Notebook on an antibody Fv against an Immunity 53 family protein

The target was an Immunity 53 family protein from the PVC group of bacteria, and the stretch used here may be only one domain of it. The binder was an antibody Fv, a heavy and a light variable domain. Structures and binding outcomes alike were computed, not measured, and they may be wrong.

Target sequence: MEELKKLQKWYEDQCNGDWEHQYGVSINTLDNPGWTVMIDLNDTPLNNKQFETVAEGVGEKSIPESNNWIECKIENNQFVGVGGPDKLERIIEIFLNWANNTNL

Starting design, heavy and light chains: VH: EVQLVESGAEVKKPGSSVKVSCKASGGTFLVYTFSWVRQAPGQGLEWMGGIIFIFLTANYAQKFQGRVTITADRSTSTVYMELSGLRSEDTAVYYCARGSRISHPRWITLWGRGTLVTVSS VL: QSVLTQPPSASGTPGQRVTISCSGSSSFDERAHIYWYQQLPGTAPKLLIYRDNQRPSGVPDRFSGSKSGTSASLAISGLRSEDEADYYCATVDYREKANVFGGGTKLTVL

Backbone model:
């Protein structure tokens, strides 16, 4: 709940009559049940900001058919968050903590 | 620009193995599946198998089960296909392809240029 | 072999409308979507139609797809010489978790 309002505010802050016509935020479901949250960082203060990858239950340590998995990283100038069916709020929280925590 | 670039053409002897690589660049890959598709000269497209990139889990067409191994290196965004027990019928162009987002192999949205593997004595 | 059946060839003259059929065996799930790929001579395939009748960005609207049950059609209106290519229908077999391609149709523009 609170995390969604913060994401809306972040998006609103990027809108300047130009950015929102080229870039944006997408939230989608996955067939392997789960969520993606993909956020363009181009021409935002987050562009080139270092992000420490979050990864649990993925790669060689993945458990087939497990719902308990999440990964967040920067890939091609985009925040890419993915996770199991109950991970949407956690992905948003990870993004927002990163976006706000390094206001230097 | 999203690109899939397969390793170079190879000539192999019957009974040997081949391992083809596919380097992915210029986009996001974490959320996608990848497939290998081959095409023998003058023939149609044949799906060999695929891999879910985030989980590194692969599945194979029944025809190739036991002969093909598909793997990936997440740190280099590279997908591999190894085919063993090569026969002349395995002479084909081998395509790397990107499928839909994290799911079972779905429709293919992006193709590499392909690489020729020739099996001859 | 593929369980999707296509005619091996089709032909037309510039300006005509051509259809290419794609028939699935009765064992296919009627809910499965059909995809079409175009392969120009000497090139890799490219996605032409997805989910039965959807066009990716950059595909002209003279290409259209339709599906009824396990049968599908690709239609090309206003045929042009650059449309001379091989066309493949494809689907996903959910039980086998596999992509399935039709045998392909060679379209000749006369």
């Amino acid at each position: 709940m609170e995390e969604l309002k913060k994401l809306q505010k972040w998006y609103e802050d990027q809108c300047n009559g130009d950015w929102e016509h080229q870039y944006g935020v997408s939230i989608n479901t996955l067939d392997n049940p789960g969520w993606t949250v993909m956020i363009d960082l181009n021409d935002t203060p987050l562009n080139n900001k270092q992000f420490e990858t979050v990864a649990e239950g993925v790669g060689e340590k993945s458990i087939p058919e497990s719902n308990n998995w999440i990964e967040c990283k920067i890939e091609n100038n985009q925040f890419v968050g993915v996770g199991g069916p109950d991970k949407l709020e956690r992905i948003i929280e990870i993004f927002l903590n990163w976006a706000n925590n390094t206001n230097l | 620009e999203v690109q899939l670039v397969e390793s170079g053409a190879e000539v192999k002897k019957p009974g040997s193995s081949v391992k083809v690589s596919c380097k992915a660049s210029g986009g996001t890959f974490l959320v996608y599946t990848f497939s290998w598709v081959r095409q023998a000269p003058g023939q149609g497209l044949e799906w060999m198998g695929g891999i879910i990139f985030i989980f590194l889990t692969a599945n194979y067409a029944q025809k190739f089960q036991g002969r093909v191994t598909i793997t990936a290196d997440r740190s280099t965004s590279t997908v591999y296909m190894e085919l063993s027990g090569l026969r002349s019928e395995d002479t084909a162009v081998y395509y790397c392809a990107r499928g839909s987002r994290i799911s079972h192999p779905r429709w293919i949205t992006l193709w590499g240029r392909g690489t020729l593997v020739t099996v001859s004595s | 072999q593929s369980v999707l059946t296509q005619p091996p060839s089709a032909s037309g003259t510039p300006g005509q409308r051509v259809t290419i059929s794609c028939s699935g065996s009765s064992s296919f799930d009627e809910r499965a979507h059909i995809y079409w790929y175009q392969q120009l001579p000497g090139t890799a395939p490219k996605l032409l139609i997805y989910r039965d009748n959807q066009r990716p960005s950059g595909v002209p609207d003279r290409f259209s797809g339709s599906k009824s049950g396990t049968s599908a059609s690709l239609a090309i209106s206003g045929l042009r010489s650059e449309d001379e290519a091989d066309y493949y229908c494809a689907t996903v077999d959910y039980r086998e978790k596999a992509n399935v391609f039709g045998g392909g149709t060679k379209l000749t523009v006369l």

Numbering ran sequentially along each chain, not by an antibody scheme. Binder residues carry the prefix H: or L:, and residues without a prefix belong to the target.

The site combined strands and loops. Leu30, Met38, Glu71, Lys73, Glu75, Val80 and Val82 lay in strands, while Asp31, Asn32, Val58, Gly59, Ser62 and Trp69 lay in loops. It therefore offered greasy surface beside charged groups, most of them negative.

In the starting model the heavy chain did the work. From CDR-H1, H:Thr28 touched Glu75 and Val80, H:Leu30 lay against Glu71 and Lys73, and H:Val31 met Met38 and Val82, while the backbone of H:Phe29 hydrogen-bonded to Glu75. In CDR-H2, H:Ile54 and H:Phe55 both covered Val58 and Trp69, and H:Leu56 sat on Gly59. H:Ile54 also paired backbone to backbone with Gly59, and H:Phe55 reached Ser62, partly through a backbone hydrogen bond. Framework H:Arg74 formed a salt bridge with Glu71. In CDR-H3, H:Arg101 and H:Ile102 rested on Leu30, H:Ile102 also met Asn32, H:Ser103 touched Asp31, and H:Arg106 formed a salt bridge with Asp31.

Round 1 joined H:I54K in CDR-H2 to H:S103E in CDR-H3. The pair was predicted to bind much more weakly than the starting design, which stayed the best design so far. H:Ile54 had been covering Val58 and Trp69, and H:Ser103 had been touching Asp31. With the mutations, neither new side chain could be placed reliably. Charge is a plausible reason: lysine suits a greasy patch poorly, and glutamate near Asp31 sets negative against negative. The round could not divide the blame.

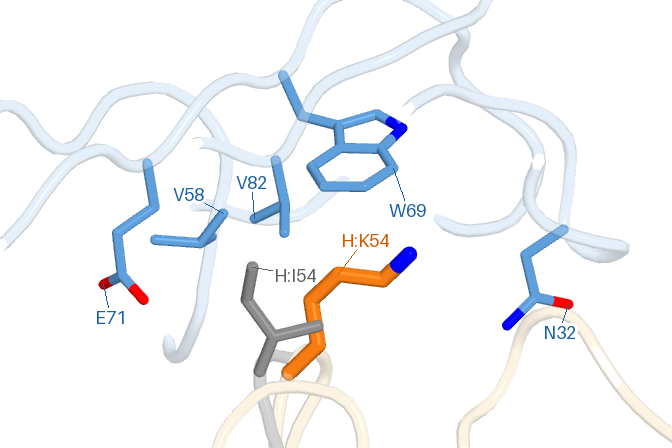
H:I54K, with the old side chain in gray, the new one in orange and target residues Asn32, Val58, Trp69, Glu71 and Val82 in blue. These views use one predicted model apiece and draw its polar contacts as dashes; the discussion ignores those that don't recur across predictions.

Round 2 brought two CDR-H2 mutations, H:F55A and H:L56Y. Predicted binding fell far below that of the best design so far, so neither was kept. H:Phe55 had filled the area around Val58, Ser62 and Trp69, and H:Leu56 had lain on Gly59; the model gave no dependable position for either replacement. Alanine is much smaller than phenylalanine and probably left the greasy surface poorly covered, though the tyrosine may have contributed.

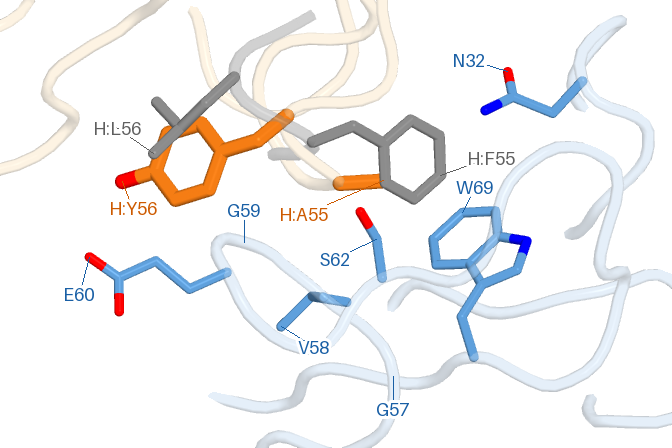
H:F55A and H:L56Y beside target residues Asn32, Gly57, Val58, Gly59, Glu60, Ser62 and Trp69.

Round 3 tested H:F55W and H:L56F in CDR-H2 with H:R106H in CDR-H3. This trio, too, was predicted to bind much more weakly than the best design so far, and it was dropped. The contacts at stake were those of H:Phe55 with Val58, Ser62 and Trp69, of H:Leu56 with Gly59, and the salt bridge from H:Arg106 to Asp31. None of the three new residues was modelled with confidence. Tryptophan keeps the aromatic character but is bulkier, so size may have mattered at position 55; with three mutations together, that remains a guess.

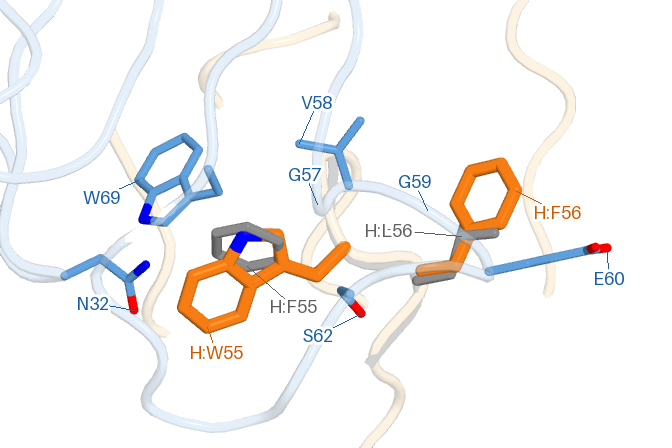
H:F55W and H:L56F beside target residues Asn32, Gly57, Val58, Gly59, Glu60, Ser62 and Trp69.

Round 4 combined H:G27H in CDR-H1, H:F55T in CDR-H2 and H:S103Y in CDR-H3. The prediction was again much weaker binding, and the best design so far did not change. H:Gly27 had only brushed Glu75 and Asn76, H:Phe55 had its broad contact around Val58 and Trp69, and H:Ser103 touched Asp31. All three replacements came out without a trustworthy placement. Threonine is smaller and more polar than phenylalanine, a likely handicap against Val58 and Trp69, but the other two mutations could share responsibility.

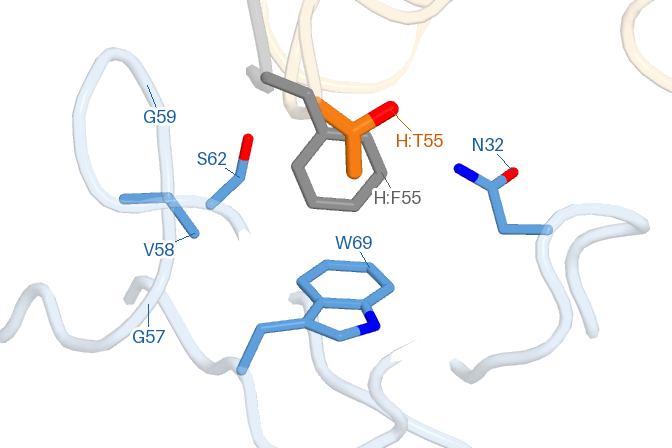
H:F55T beside target residues Asn32, Gly57, Val58, Gly59, Ser62 and Trp69.

Round 5 made a single CDR-H3 mutation, H:R106Q. It was predicted to bind more tightly than the starting design, so H:Gln106 was carried forward in a new best design so far. The arginine's salt bridge to Asp31 gave way to a hydrogen bond to the same residue. Glutamine is polar and could still serve Asp31, but the contacts do not explain why giving up a salt bridge should help.

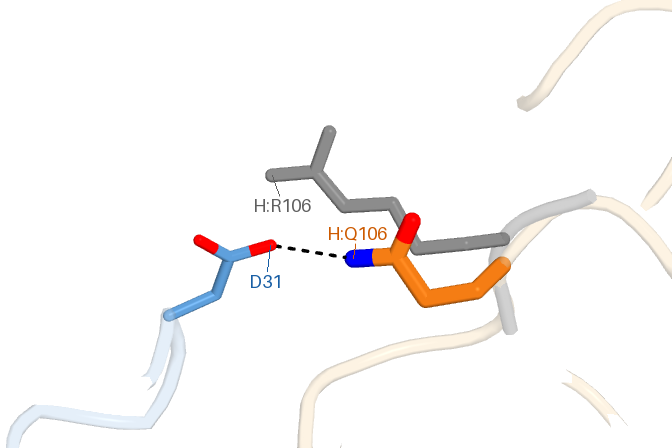
H:R106Q beside target residue Asp31.

Round 6 placed H:F29V and H:V31G in CDR-H1 and H:T57Y in CDR-H2. Together they were predicted to bind more weakly than the best design so far, and were set aside. H:Val29 kept the backbone hydrogen bond to Glu75. H:Val31 had met Thr36, Met38 and Val82, whereas H:Gly31 only skimmed Leu30 and Val82. H:Tyr57 found Pro64, where H:Thr57 had lightly touched Ser62. Nearby, H:Ile54 gained contact with Glu71, H:Phe55 exchanged Ser62 for Pro64, H:Leu56 reached Glu60, and H:Ser103 lost Asp31. The missing greasy side chain at position 31 is the likeliest weakness, but the round did not isolate it.

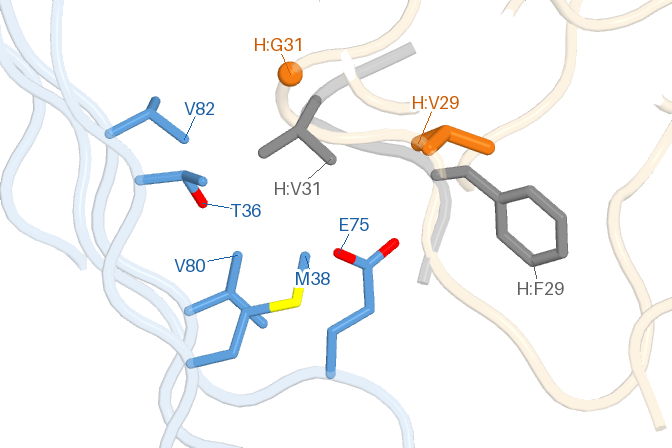
H:V31G and H:F29V beside target residues Thr36, Met38, Glu75, Val80 and Val82.

Round 7 returned to CDR-H2 with H:F55I and added H:Q106H in CDR-H3. Predicted binding was much weaker, and the best design so far held its place. H:Phe55 had its usual contacts with Val58, Ser62 and Trp69, and H:Gln106 its hydrogen bond to Asp31; in the variant, the model was unsure of both new residues. Isoleucine is greasy but not aromatic, which may make it a poor stand-in for phenylalanine. Histidine at 106 could equally have been at fault.

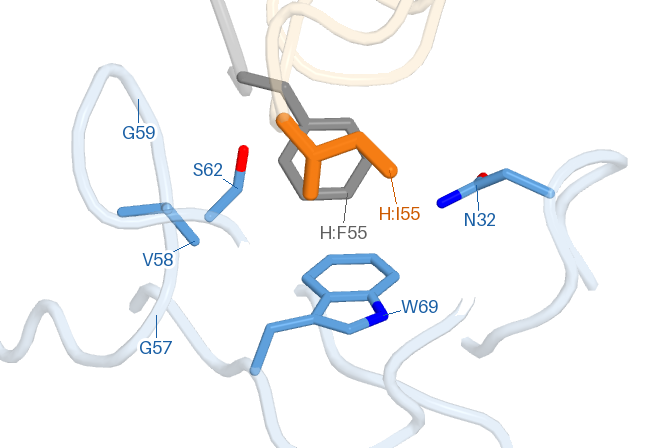
H:F55I beside target residues Asn32, Gly57, Val58, Gly59, Ser62 and Trp69.

Round 8 changed one residue in CDR-H1, H:G27D. Alone, this mutation was predicted to bind much more weakly than the best design so far, and it was rejected. The glycine had made only slight contact with Glu75 and Asn76, and the aspartate had no reliable position. A negative side chain close to the negative Glu75 probably met repulsion.

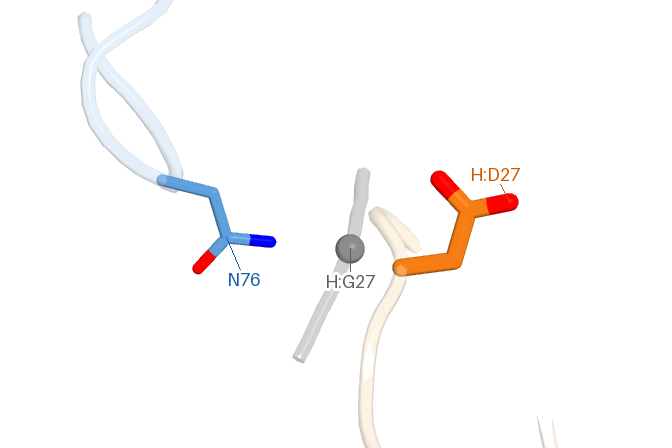
H:G27D beside target residue Asn76.

Round 9 altered CDR-H3 twice, with H:R101L and H:W107Y. The pair was predicted to bind more tightly, and both mutations were carried forward. H:Arg101 had lain on Leu30, its side chain hydrogen-bonded to the backbone of Thr29; H:Leu101 instead paired backbone to backbone with Asp31. H:Ile102 moved from Leu30 to Asn28, and H:Ser103 traded its contact with Asp31 for a backbone pairing with Thr29. Position 107 had no lasting target contact before or after. A compact, uncharged side chain may suit position 101 better than a long charged one, though the round did not separate the two mutations.

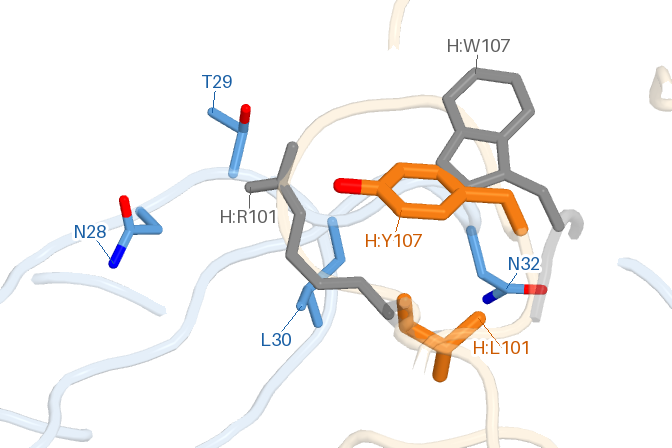
H:R101L and H:W107Y beside target residues Asn28, Thr29, Leu30 and Asn32.

Round 10 put H:V31I in CDR-H1 together with L:Q54E in CDR-L2. Predicted binding was essentially unchanged, so the best design so far kept H:Val31 and L:Gln54. H:Ile31 held Met38 and Val82 and added Thr36, a modest gain for a slightly larger greasy side chain. Against that, H:Ile102 lost Asn28 and H:Ser103 lost its backbone pairing with Thr29. Position 54 of the light chain stayed clear of the target either way.

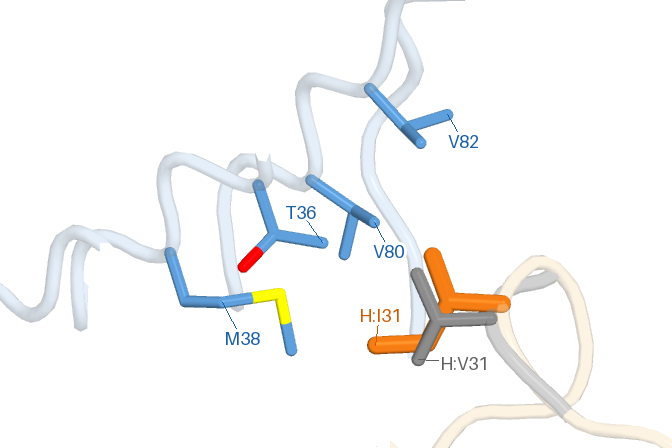
H:V31I beside target residues Thr36, Met38, Val80 and Val82.

Round 11 tried H:T28L alone in CDR-H1. It, too, was predicted to bind about as well as the best design so far, and it was not adopted. H:Thr28 had touched Glu75; H:Leu28 touched Glu75, Met38 and Asn76. The wider contact brought no predicted benefit, perhaps because a greasy side chain gains little from charged Glu75 and polar Asn76.

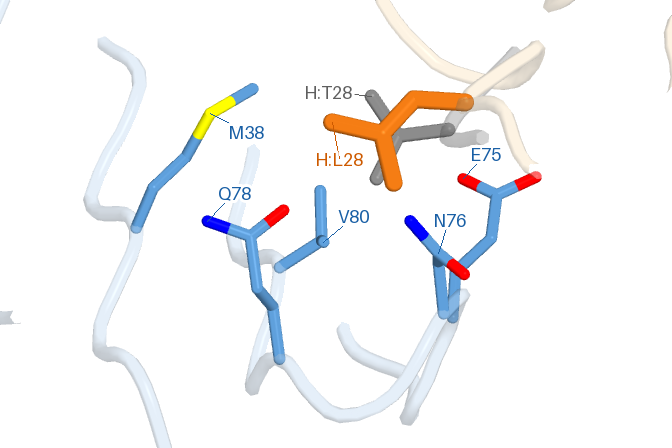
H:T28L beside target residues Met38, Glu75, Asn76, Gln78 and Val80.

Round 12 revisited CDR-H3 with H:L101Y alone. The tyrosine was predicted to bind more weakly, and H:Leu101 remained in the best design so far. The leucine's backbone pairing with Asp31 disappeared, leaving H:Tyr101 with only faint contact to Asn28 and Met38. H:Ile102 moved from Asn28 to Leu30, H:Val31 lost Val82, and H:Ser103 lost its pairing with Thr29. Tyrosine's larger size is a likely cause of the disturbance.

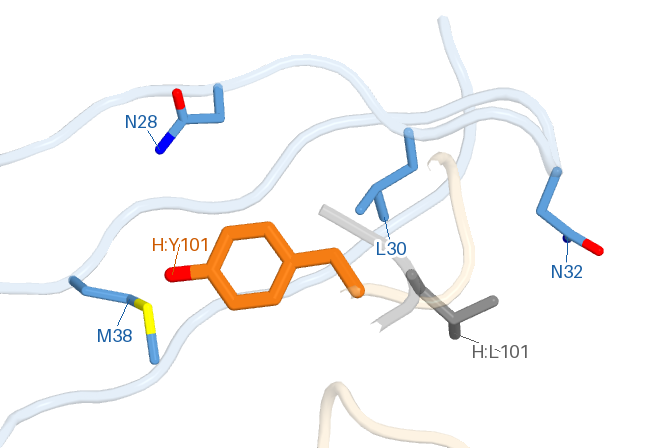
H:L101Y beside target residues Asn28, Leu30, Asn32 and Met38.

Round 13 grouped H:G27R and H:L30R in CDR-H1 with H:I102L in CDR-H3. Its predicted binding was much weaker, and all three were discarded. H:Gly27 had barely met Glu75 and Asn76. H:Leu30 had lain against Glu71, Lys73 and Val82, with a backbone hydrogen bond to Glu75, and H:Ile102 had touched Asn28. No replacement received a dependable position. Arginine at 30 would bring positive charge near Lys73, one possible problem among three untested ones.

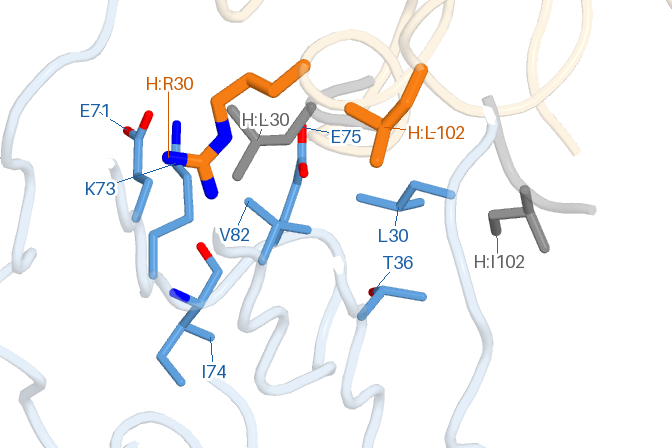
H:I102L and H:L30R, with the variant laid onto the earlier design's pose, beside target residues Leu30, Thr36, Glu71, Lys73, Ile74, Glu75 and Val82.

Round 14 combined H:F29L and H:V31I in CDR-H1 with L:Q54E in CDR-L2. The set was predicted to bind more tightly than the best design so far, and all three mutations were carried forward. H:Phe29 had offered a backbone hydrogen bond to Glu75, while H:Leu29 had no steady contact. H:Ile31 kept Met38 and exchanged Val82 for Leu30. H:Thr28 now hydrogen-bonded to Glu75 and touched Val80, and H:Leu101 gained Leu30; H:Leu30 lost its backbone hydrogen bond to Glu75, and H:Ser103 its pairing with Thr29. Round 10 had tested the other two mutations on the same background with no real change, which points to H:F29L as the one that mattered in this company. Its own contacts do not show why.

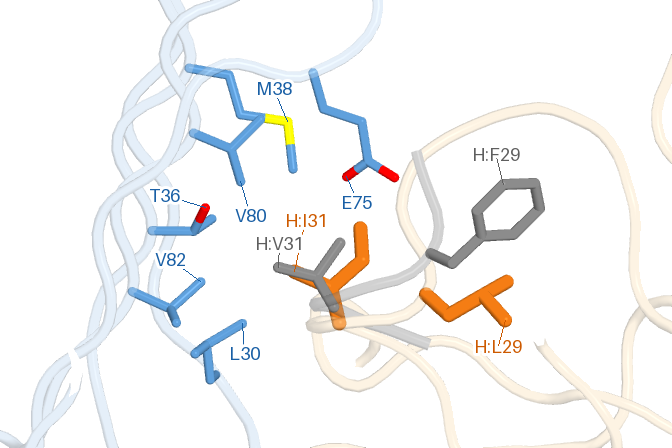
H:V31I and H:F29L beside target residues Leu30, Thr36, Met38, Glu75, Val80 and Val82.

Round 15 set H:P105S and H:Q106R in CDR-H3 beside L:R95K in CDR-L3. Tighter binding was predicted, and the three were adopted. H:Pro105 had only grazed Asp31, and H:Ser105 had no steady contact. At 106, a backbone hydrogen bond to Asp31 was replaced by arginine's salt bridge to it. H:Ser103 regained its backbone pairing with Thr29 and added a side-chain hydrogen bond to that residue's backbone, while H:His104 lost its hydrogen bonds to Thr29 and H:Leu101 lost Asn32. L:95 touched nothing steadily in either form. Opposite charges at 106 and Asp31 offer a plausible reason, yet round 5 had favored glutamine there, so the surroundings seem to matter.

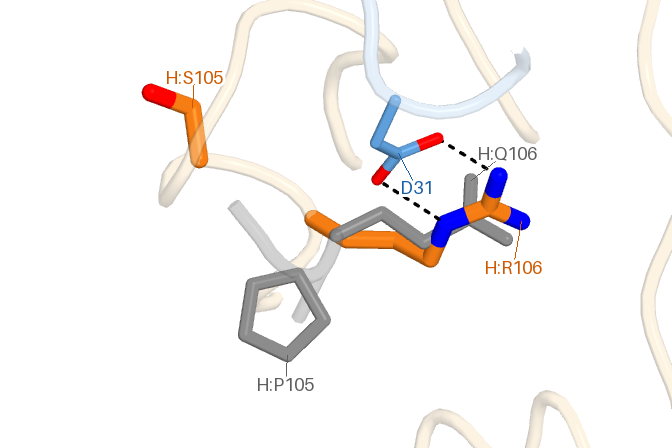
H:Q106R and H:P105S beside target residue Asp31.

The design from round 15 was the overall best, predicted to bind far more tightly than the starting design. It differed from the start by H:F29L, H:V31I, H:R101L, H:P105S, H:W107Y, L:Q54E and L:R95K; position H:106 had returned to arginine.

Final design, heavy and light chains: VH: EVQLVESGAEVKKPGSSVKVSCKASGGTLLIYTFSWVRQAPGQGLEWMGGIIFIFLTANYAQKFQGRVTITADRSTSTVYMELSGLRSEDTAVYYCARGSLISHSRYITLWGRGTLVTVSS VL: QSVLTQPPSASGTPGQRVTISCSGSSSFDERAHIYWYQQLPGTAPKLLIYRDNERPSGVPDRFSGSKSGTSASLAISGLRSEDEADYYCATVDYKEKANVFGGGTKLTVL

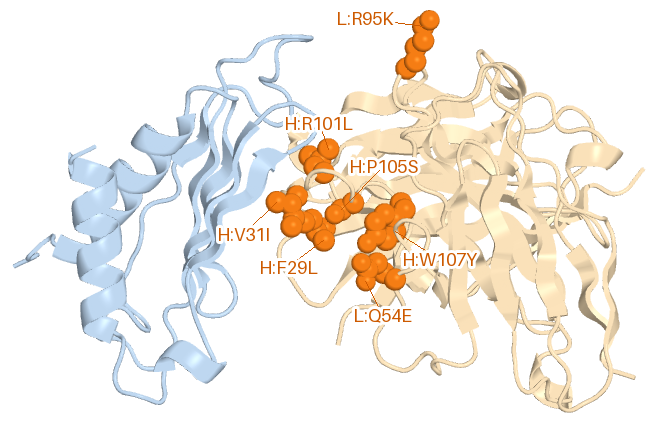
The whole final complex, with the target in pale blue, the binder in pale orange and the side chains that differ from the start as orange spheres.

What this target wants, as far as the predictions favor anything, is a greasy CDR-H2 tip. H:Ile54 and H:Phe55 covered Val58 and Trp69, with H:Leu56 on Gly59. Alanine, tryptophan, threonine and isoleucine at 55 all came with much weaker predicted binding, as did lysine at 54, but always alongside other mutations, so the case for keeping the originals is strong in pattern and not proven singly.

In CDR-H1, the predictions favor leaving H:Gly27 alone; aspartate failed there by itself, and histidine and arginine failed in company. A greasy residue suits 31, with valine and isoleucine about equal, and leucine suits 30, beside Glu71, Lys73 and Val82. Threonine or leucine served at 28. Leucine at 29 looked helpful despite lacking a steady contact of its own.

In CDR-H3, leucine was favored at 101 over tyrosine, and probably over arginine. Position 106 should offer Asp31 a polar or positive partner: glutamine and arginine each did well in their own setting, while histidine appeared only in losing combinations. H:Ser103 is best kept small, since glutamate and tyrosine fared badly there, though never alone. H:Arg74, opposite Glu71, was never varied and looks worth keeping. Above all, the predictions advise against putting negative charge near Asp31 or Glu75, or trading away the greasy cover over Val58 and Trp69.